# Tuning an antibody against a helix-turn-helix protein

The target is a helix-turn-helix protein from Hyphomicrobiales: MKLTQWRLTQIKTLTECAALFGLASARTYQRYETGETRADADLVEVIARRTDGQVTATDMHDTRLDWLKVNRPEKFPEAAE

The starting antibody Fv, with heavy chain (HC) and light chain (LC) each numbered sequentially: VH: EVQLVQSGAEVKKPGESLKISCRGSGYTFTDNHIGWVRQMPGKGLEWMGIIYPGNGNTRYSPSFQGQVTISADKSINTAYLQWSSLKASDTAMYYCARATEDLATGLRKTDYWGQGTLVTVSS VL: DIQMTQSPSSLSASVGDRVTITCRASQSIGTGLNWYQQKPGKTPKLLIYAASRLQSGVPSRFSGSGSGTDFTLTISSLQPEDFATYYCQQDFGSPEISFGQGTKVEIK

A model of the two together, with the target as the first chain:
Amino acid sequence: MKLTQWRLTQIKTLTECAALFGLASARTYQRYETGETRADADLVEVIARRTDGQVTATDMHDTRLDWLKVNRPEKFPEAAE
Amino acid sequence: EVQLVQSGAEVKKPGESLKISCRGSGYTFTDNHIGWVRQMPGKGLEWMGIIYPGNGNTRYSPSFQGQVTISADKSINTAYLQWSSLKASDTAMYYCARATEDLATGLRKTDYWGQGTLVTVSS
Amino acid sequence: DIQMTQSPSSLSASVGDRVTITCRASQSIGTGLNWYQQKPGKTPKLLIYAASRLQSGVPSRFSGSGSGTDFTLTISSLQPEDFATYYCQQDFGSPEISFGQGTKVEIK
């Protein structure tokens, strides 16, 4: 499942998730959760482990990709028919 | 249109049980949380707890932990607030509210409120 | 647990006045603060979320500011329909959601 949905099901705050995933602030965590910032392989591994595999590398990739398609559509000219 | 419709006013005696309801419509019920808020006569708003209706996960304010039960039935888009043994101090207005996340910030807000259920507990 | 303290508890003001209400959190909540308006006998209404973002349908005379522990709701020019009780709420820095005690805005 996507990271936002996972946090919703757990009824956790952004601050709790920042602590859980070893991030410096809730704002830093938030950027990864929305896809504004790309999560690197080490963070993706921490998230996958600490969500018991519920949030996968594919979920994190798709979140980043979705954010880019909305906010950087020029990177995807073949989709812009 | 998003609506939260609560069950009607209740008049009860101390020691009686009670279950009040909050029915959501106009949105996907399992995409949001439902929170419960107490307002004692002439007093402010007090957060009681929150539920994710999708799986029934709940979190209670410390003051309300063990004092009430929050539950949901997602098949009928309804959340519940329940007492096993009412006290006179439970006399209050009770609101349900939809808690949703703002996508731009990832922060929660309670954007739609039920009309309230007045609970009166007296001997 | 995060305690939310509003100041003042009540105030009297005239139509057209600039009104400022403050809310202080017992520990940092980033920008995870919401403001609500409640008129007598009515349900609460969301005004401001994420400290400074205006909810849809709320007049632009309402604004919010702050981050961390100190937050402000401002009404730039008080209108007759703005006489109400205002509540801050945190939903960020702890598992418990909490409200301030409220600020009653009355006609002078």

Nothing here was measured: all structures and binding effects are computational predictions.

## HC N32H

What happens when histidine replaces asparagine in CDR-H1?

Result: The mutation is predicted to be neutral. Neither residue keeps steady contact with the target, so the starting design remains the template, the best design so far, on which each mutant is built.

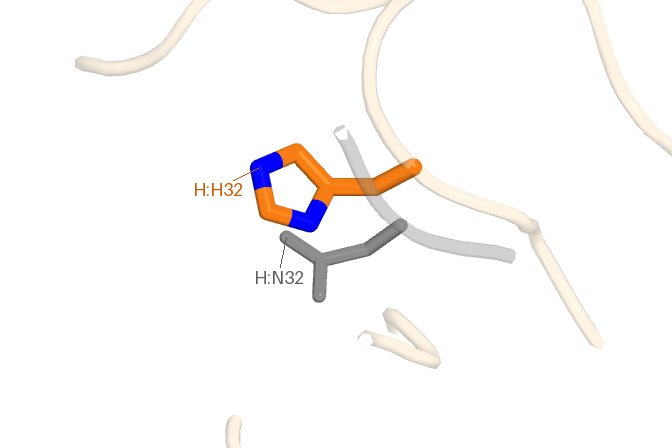
HC N32H, with the old side chain gray and the new one orange; target residues, blue in these close-ups, are too distant to appear. Each close-up shows one of several predicted models, with close polar atoms joined by dashes; the text counts only contacts that most of the models share.

## HC N55L

How does leucine compare with asparagine in CDR-H2?

Result: It is predicted to be strongly beneficial. HC N55 only grazes target T9, whereas leucine packs against it, plausibly because a nonpolar side chain suits threonine's methyl group. HC Y52 trades its hydrogen bond to target Q5 for packing, and HC N57 and E101 gain packing on target T9 and T13, respectively. This mutant becomes the template.

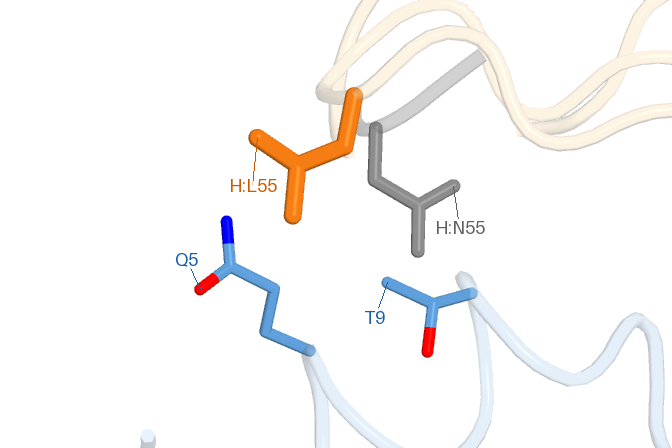
HC N55L beside target Q5 and T9, with the old binder laid onto the new pose.

## HC Y52I, R59L and G106R with LC G93N

What follows from changing CDR-H2, CDR-H3 and CDR-L3 together?

Result: The combination is predicted to be strongly deleterious. HC Y52 packs on target Q5, T9 and L8, but the smaller isoleucine packs only on target I11. HC L59 cannot make arginine's hydrogen bonds to the backbone of target Q10 and I11, and HC H33 loses its hold on target L8. HC R106 adds packing on target L14 and A26, while LC N93 stays marginal. The losses may outweigh the gains, but no single mutation can be blamed.

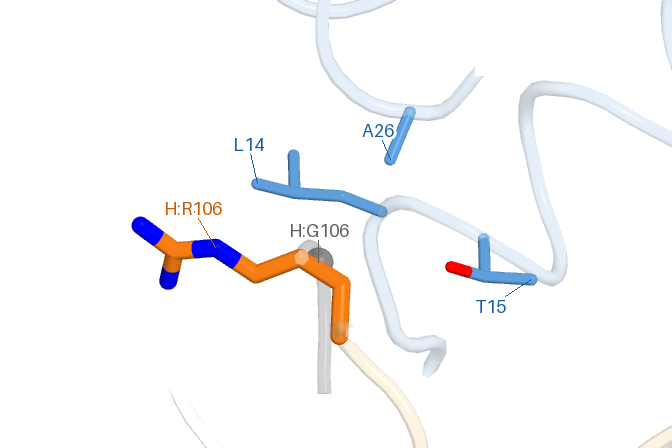
HC G106R with target L14, T15 and A26.

## HC E101I

What does exchanging a CDR-H3 glutamate for isoleucine do?

Result: A strongly deleterious effect is predicted, and the mutant cannot be placed reliably on the target. In the template, HC E101 forms a salt bridge with target R7 and packs on target T13 and L14. Isoleucine cannot pair with a charge, so this template probably loses an anchor with nothing to replace it.

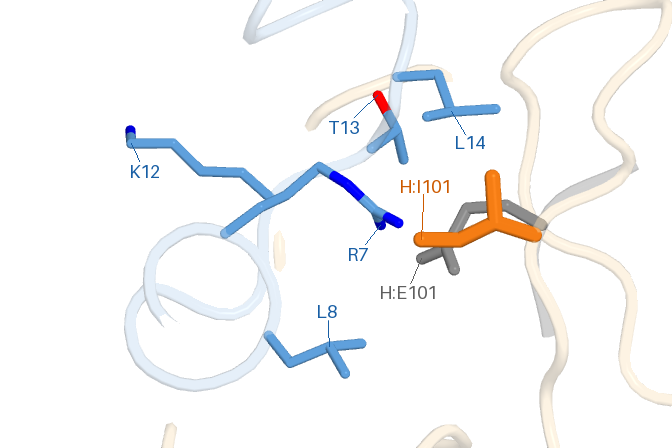
HC E101I laid onto the earlier pose, near target R7, L8, K12, T13 and L14.

## HC H33E

How does glutamate fare in place of this CDR-H1 histidine?

Result: It is predicted to be strongly deleterious. HC H33 hydrogen-bonds to the backbone of target L8 and packs on target L8 and I11; glutamate keeps only the I11 contact. HC Y52 also lets go of target Q5 and T9, although HC R59 gains a salt bridge with target E16. The surrounding contacts appear to depend on histidine in this template.

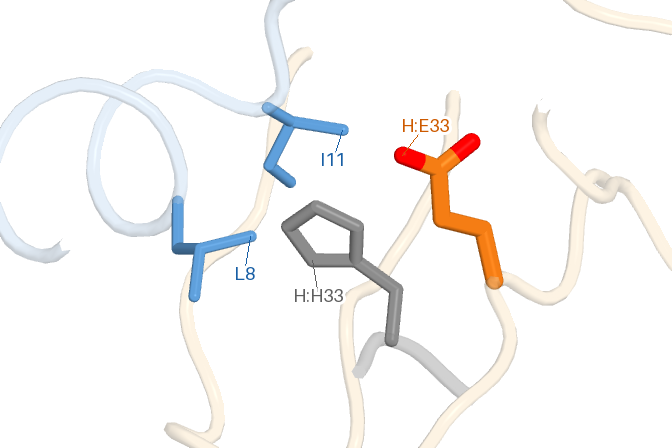
HC H33E with target L8 and I11.

## LC G30L

What comes of giving this CDR-L1 glycine a leucine side chain?

Result: The prediction is neutral. Neither residue contacts the target steadily, so the added nonpolar surface seems to have no partner in this pose. The template still carries only HC N55L.

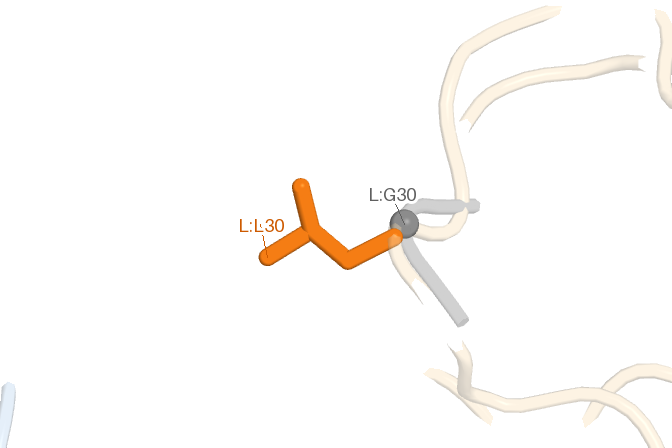
LC G30L, with no target residue near enough to draw.

## HC H33E with LC G30L

How do these mutations behave as a pair?

Result: Together they are predicted to be strongly deleterious. HC E33 again gives up histidine's contacts with target L8, and LC L30 merely brushes target T15. The outcome resembles that of HC H33E alone, pointing to the glutamate as the cause.

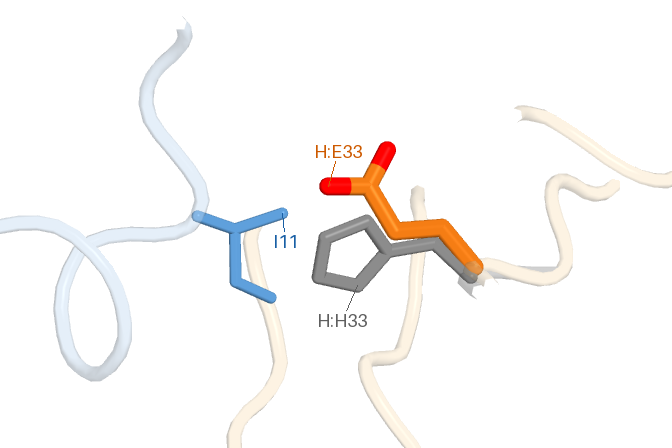
HC H33E near target I11, with the old binder laid onto the new pose.

## HC D102P and A104S

What is the effect of proline and serine in CDR-H3?

Result: The pair is predicted to be strongly deleterious. HC D102 has only a faint contact with target L14, and proline has no steady one; HC position 104 moves from skimming target R27 to skimming T34. Yet the pose shifts, and HC Y52, R59 and E101 each lose contact area or bonding. Proline restricts the backbone and may reshape the loop, though it is not tested separately.

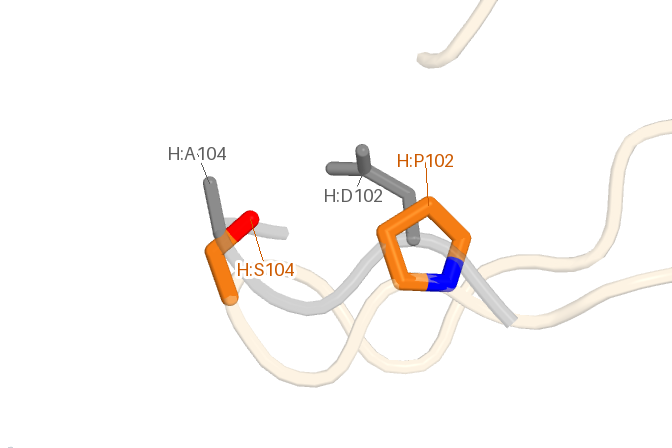
HC A104S and D102P, with the old binder laid onto the new pose and no target residue close enough to draw.

## HC G106D

What changes when aspartate replaces this CDR-H3 glycine?

Result: The mutation is predicted to be strongly deleterious. HC G106 hydrogen-bonds through its backbone to target T15. Aspartate makes its own bonds to target L14 and T15, but HC E101 loses packing on target T13 and L14, and HC H33 on target I11. As may also be true of arginine here, a side chain seems to gain local contacts at its neighbors' expense.

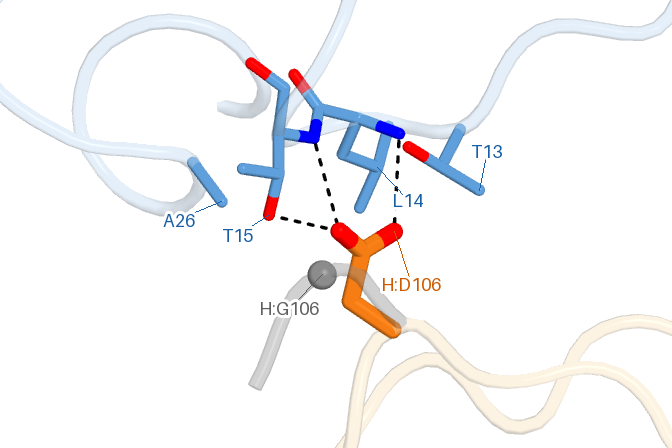
HC G106D with target T13, L14, T15 and A26.

## HC H33I and L55R

What do isoleucine in CDR-H1 and arginine in CDR-H2 do together?

Result: Their predicted effect is strongly deleterious. HC I33 packs on target L8 but loses histidine's hydrogen bond there and its contact with target I11. HC R55 still packs on target T9. The pose shifts, bringing HC E101 near the like-charged target E33. Repulsion and lost contacts could both contribute, and the mutations cannot be judged separately.

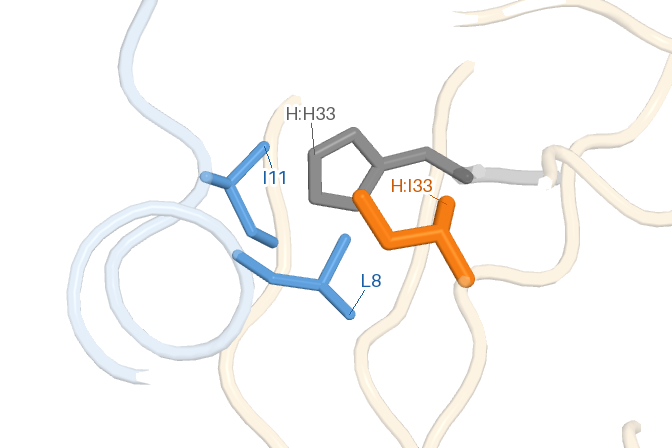
HC H33I with target L8 and I11.

## HC E101I with LC G30L

What happens when these CDR-H3 and CDR-L1 mutations are combined?

Result: The pair is predicted to be beneficial, although singly one is strongly deleterious and the other neutral. The pose shifts. In place of the salt bridge with target R7, HC I101 packs on target T4 and L8, while LC L30 now packs on target A26 and R27. HC L103 also reaches target T4, and HC R59 pairs with target E16. The new nonpolar side chains apparently support an arrangement that neither sustains alone. Both join HC N55L in the new template.

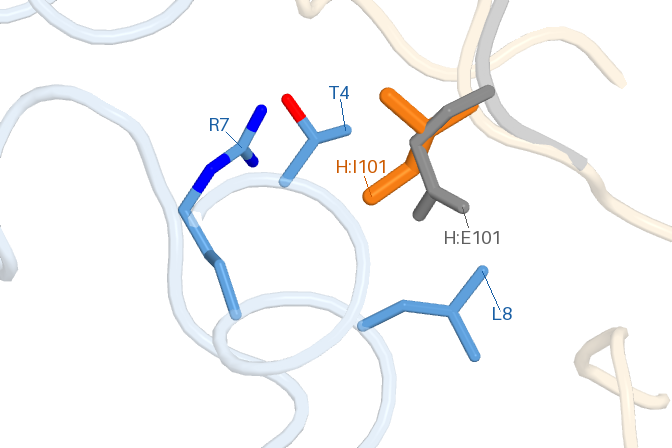
HC E101I with target T4, R7 and L8, with the old binder laid onto the new pose.

## HC H33E and L55N with LC D91G and S94G

How does the template respond to glutamate at HC 33, the original asparagine at HC 55 and two glycines in CDR-L3?

Result: This set is predicted to be beneficial. HC E33 keeps only histidine's packing on target L8, while HC N55 replaces leucine's packing with a hydrogen bond to the backbone of target T9. LC position 91 has no steady contact before or after, and LC G94 largely gives up serine's packing on target T13. Elsewhere, HC Y52 and the HC D31 backbone gain hydrogen bonds to target Q5, and HC I101 adds packing on target R7.

The shifted pose or the accompanying mutations may explain why HC H33E is now tolerated, but none can be credited alone. All four enter the template.

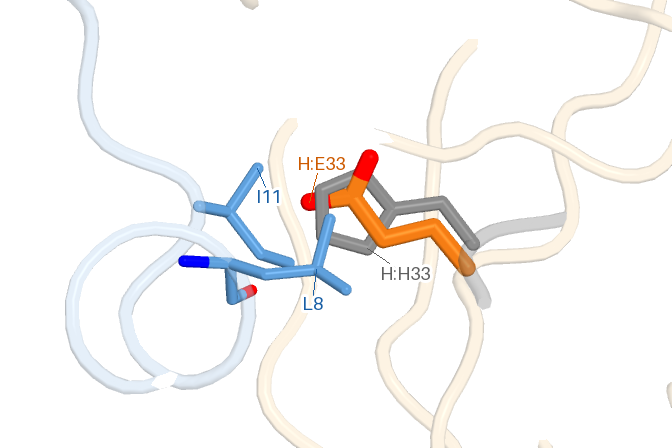
HC H33E beside target L8 and I11.

## HC D31L

What does leucine do in place of this CDR-H1 aspartate?

Result: The exchange is predicted to be neutral and is not kept. Both residues hydrogen-bond to target Q5 through their backbone, which likely makes the side chain unimportant.

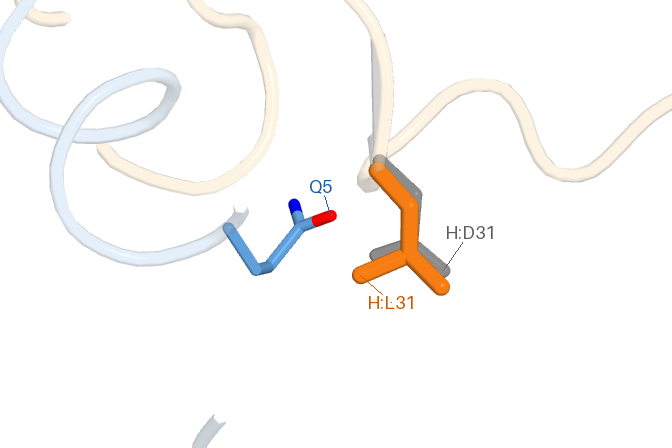
HC D31L with target Q5.

## HC D31S

How does serine perform at the same position?

Result: Serine, too, is predicted to be neutral, leaving the template unchanged. The backbone bond to target Q5 gives way to glancing contacts with target Q5 and L8, so even that bond appears dispensable.

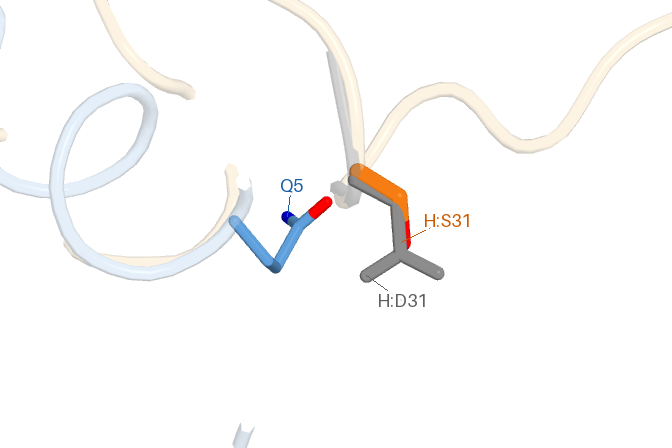
HC D31S with target Q5.

## HC L107P and R108S

What follows from placing proline and serine late in CDR-H3?

Result: A strongly deleterious effect is predicted, with no reliable pose. In the template, HC L107 lightly touches target R7, L14 and Q30. HC R108 hydrogen-bonds to the backbone of target K12, despite lying near the like-charged target R7. Serine would remove that repulsion but is probably too short for the bond, and proline may distort the loop. Either could be responsible.

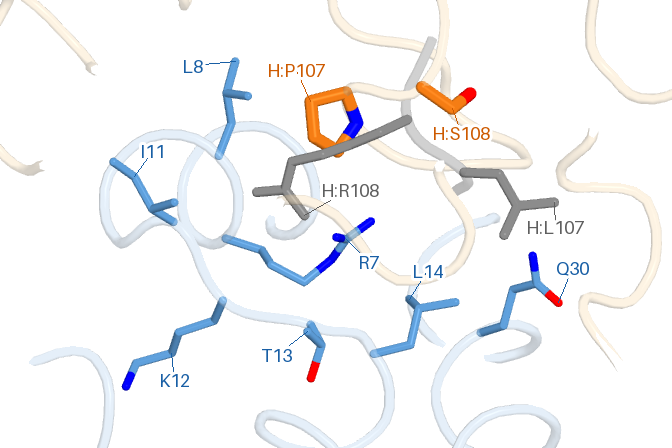
HC R108S and L107P with target R7, L8, I11, K12, T13, L14 and Q30.

## HC D31M, I51M, T58L and T105D

What is the effect of changing all three HC loops at once?

Result: The mutant is predicted to be deleterious. HC M31 keeps the backbone bond to target Q5 and adds packing on it. HC positions 51 and 58 still only graze target I11, and HC D105 retains threonine's backbone bond to target Q30. These contacts do not explain the decline.

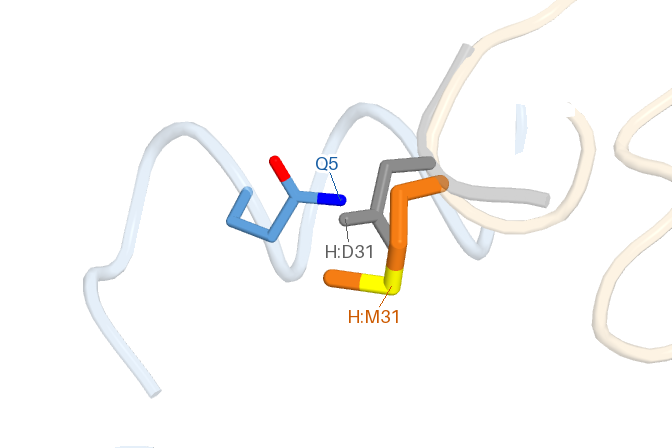
HC D31M with target Q5.

## The final design

The best design carries HC H33E and E101I with LC G30L, D91G and S94G, while HC 55 is asparagine again. It is predicted to be strongly beneficial relative to the start, with a confidently modelled interface.

Final sequence: VH: EVQLVQSGAEVKKPGESLKISCRGSGYTFTDNEIGWVRQMPGKGLEWMGIIYPGNGNTRYSPSFQGQVTISADKSINTAYLQWSSLKASDTAMYYCARATIDLATGLRKTDYWGQGTLVTVSS VL: DIQMTQSPSSLSASVGDRVTITCRASQSILTGLNWYQQKPGKTPKLLIYAASRLQSGVPSRFSGSGSGTDFTLTISSLQPEDFATYYCQQGFGGPEISFGQGTKVEIK

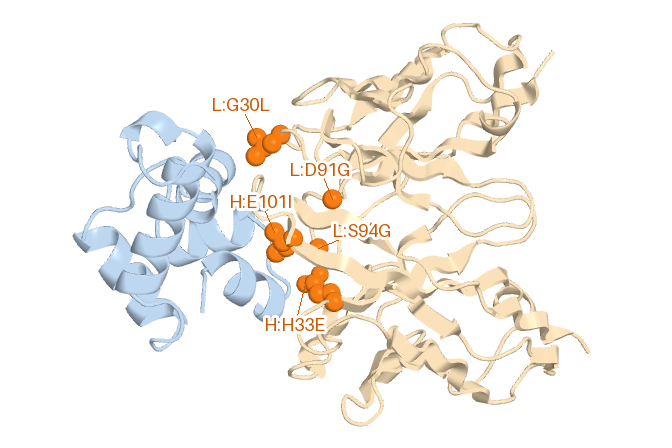
The final complex, with the target pale blue, the binder pale orange and side chains that differ from the start as orange spheres.

## What the target wants

The predictions favor covering target L8, T9 and I11 with packing and hydrogen bonds from CDR-H2. That means nonpolar HC I50, aromatic HC Y52 that also bonds to target Q5, and HC N55 and N57 bonding to the target T9 backbone, though leucine suits HC 55 in the earlier pose. HC R59 supplies a long, positive side chain that reaches both the target I11 backbone and target E16.

They also favor nonpolar side chains at HC 101 and LC 30 together, covering target T4, R7 and L8 on one side and A26 and R27 on the other. HC L103 and LC F92 extend this packing. HC 31 tolerates varied side chains, whereas the choice at HC 33 depends on the rest of the design.

The predictions argue against introducing HC E101I alone, replacing HC H33 in the earlier pose, or adding a charged side chain at HC G106. They also disfavor the proline-containing CDR-H3 pairs, including the one that removes HC R108 and its bond to target K12.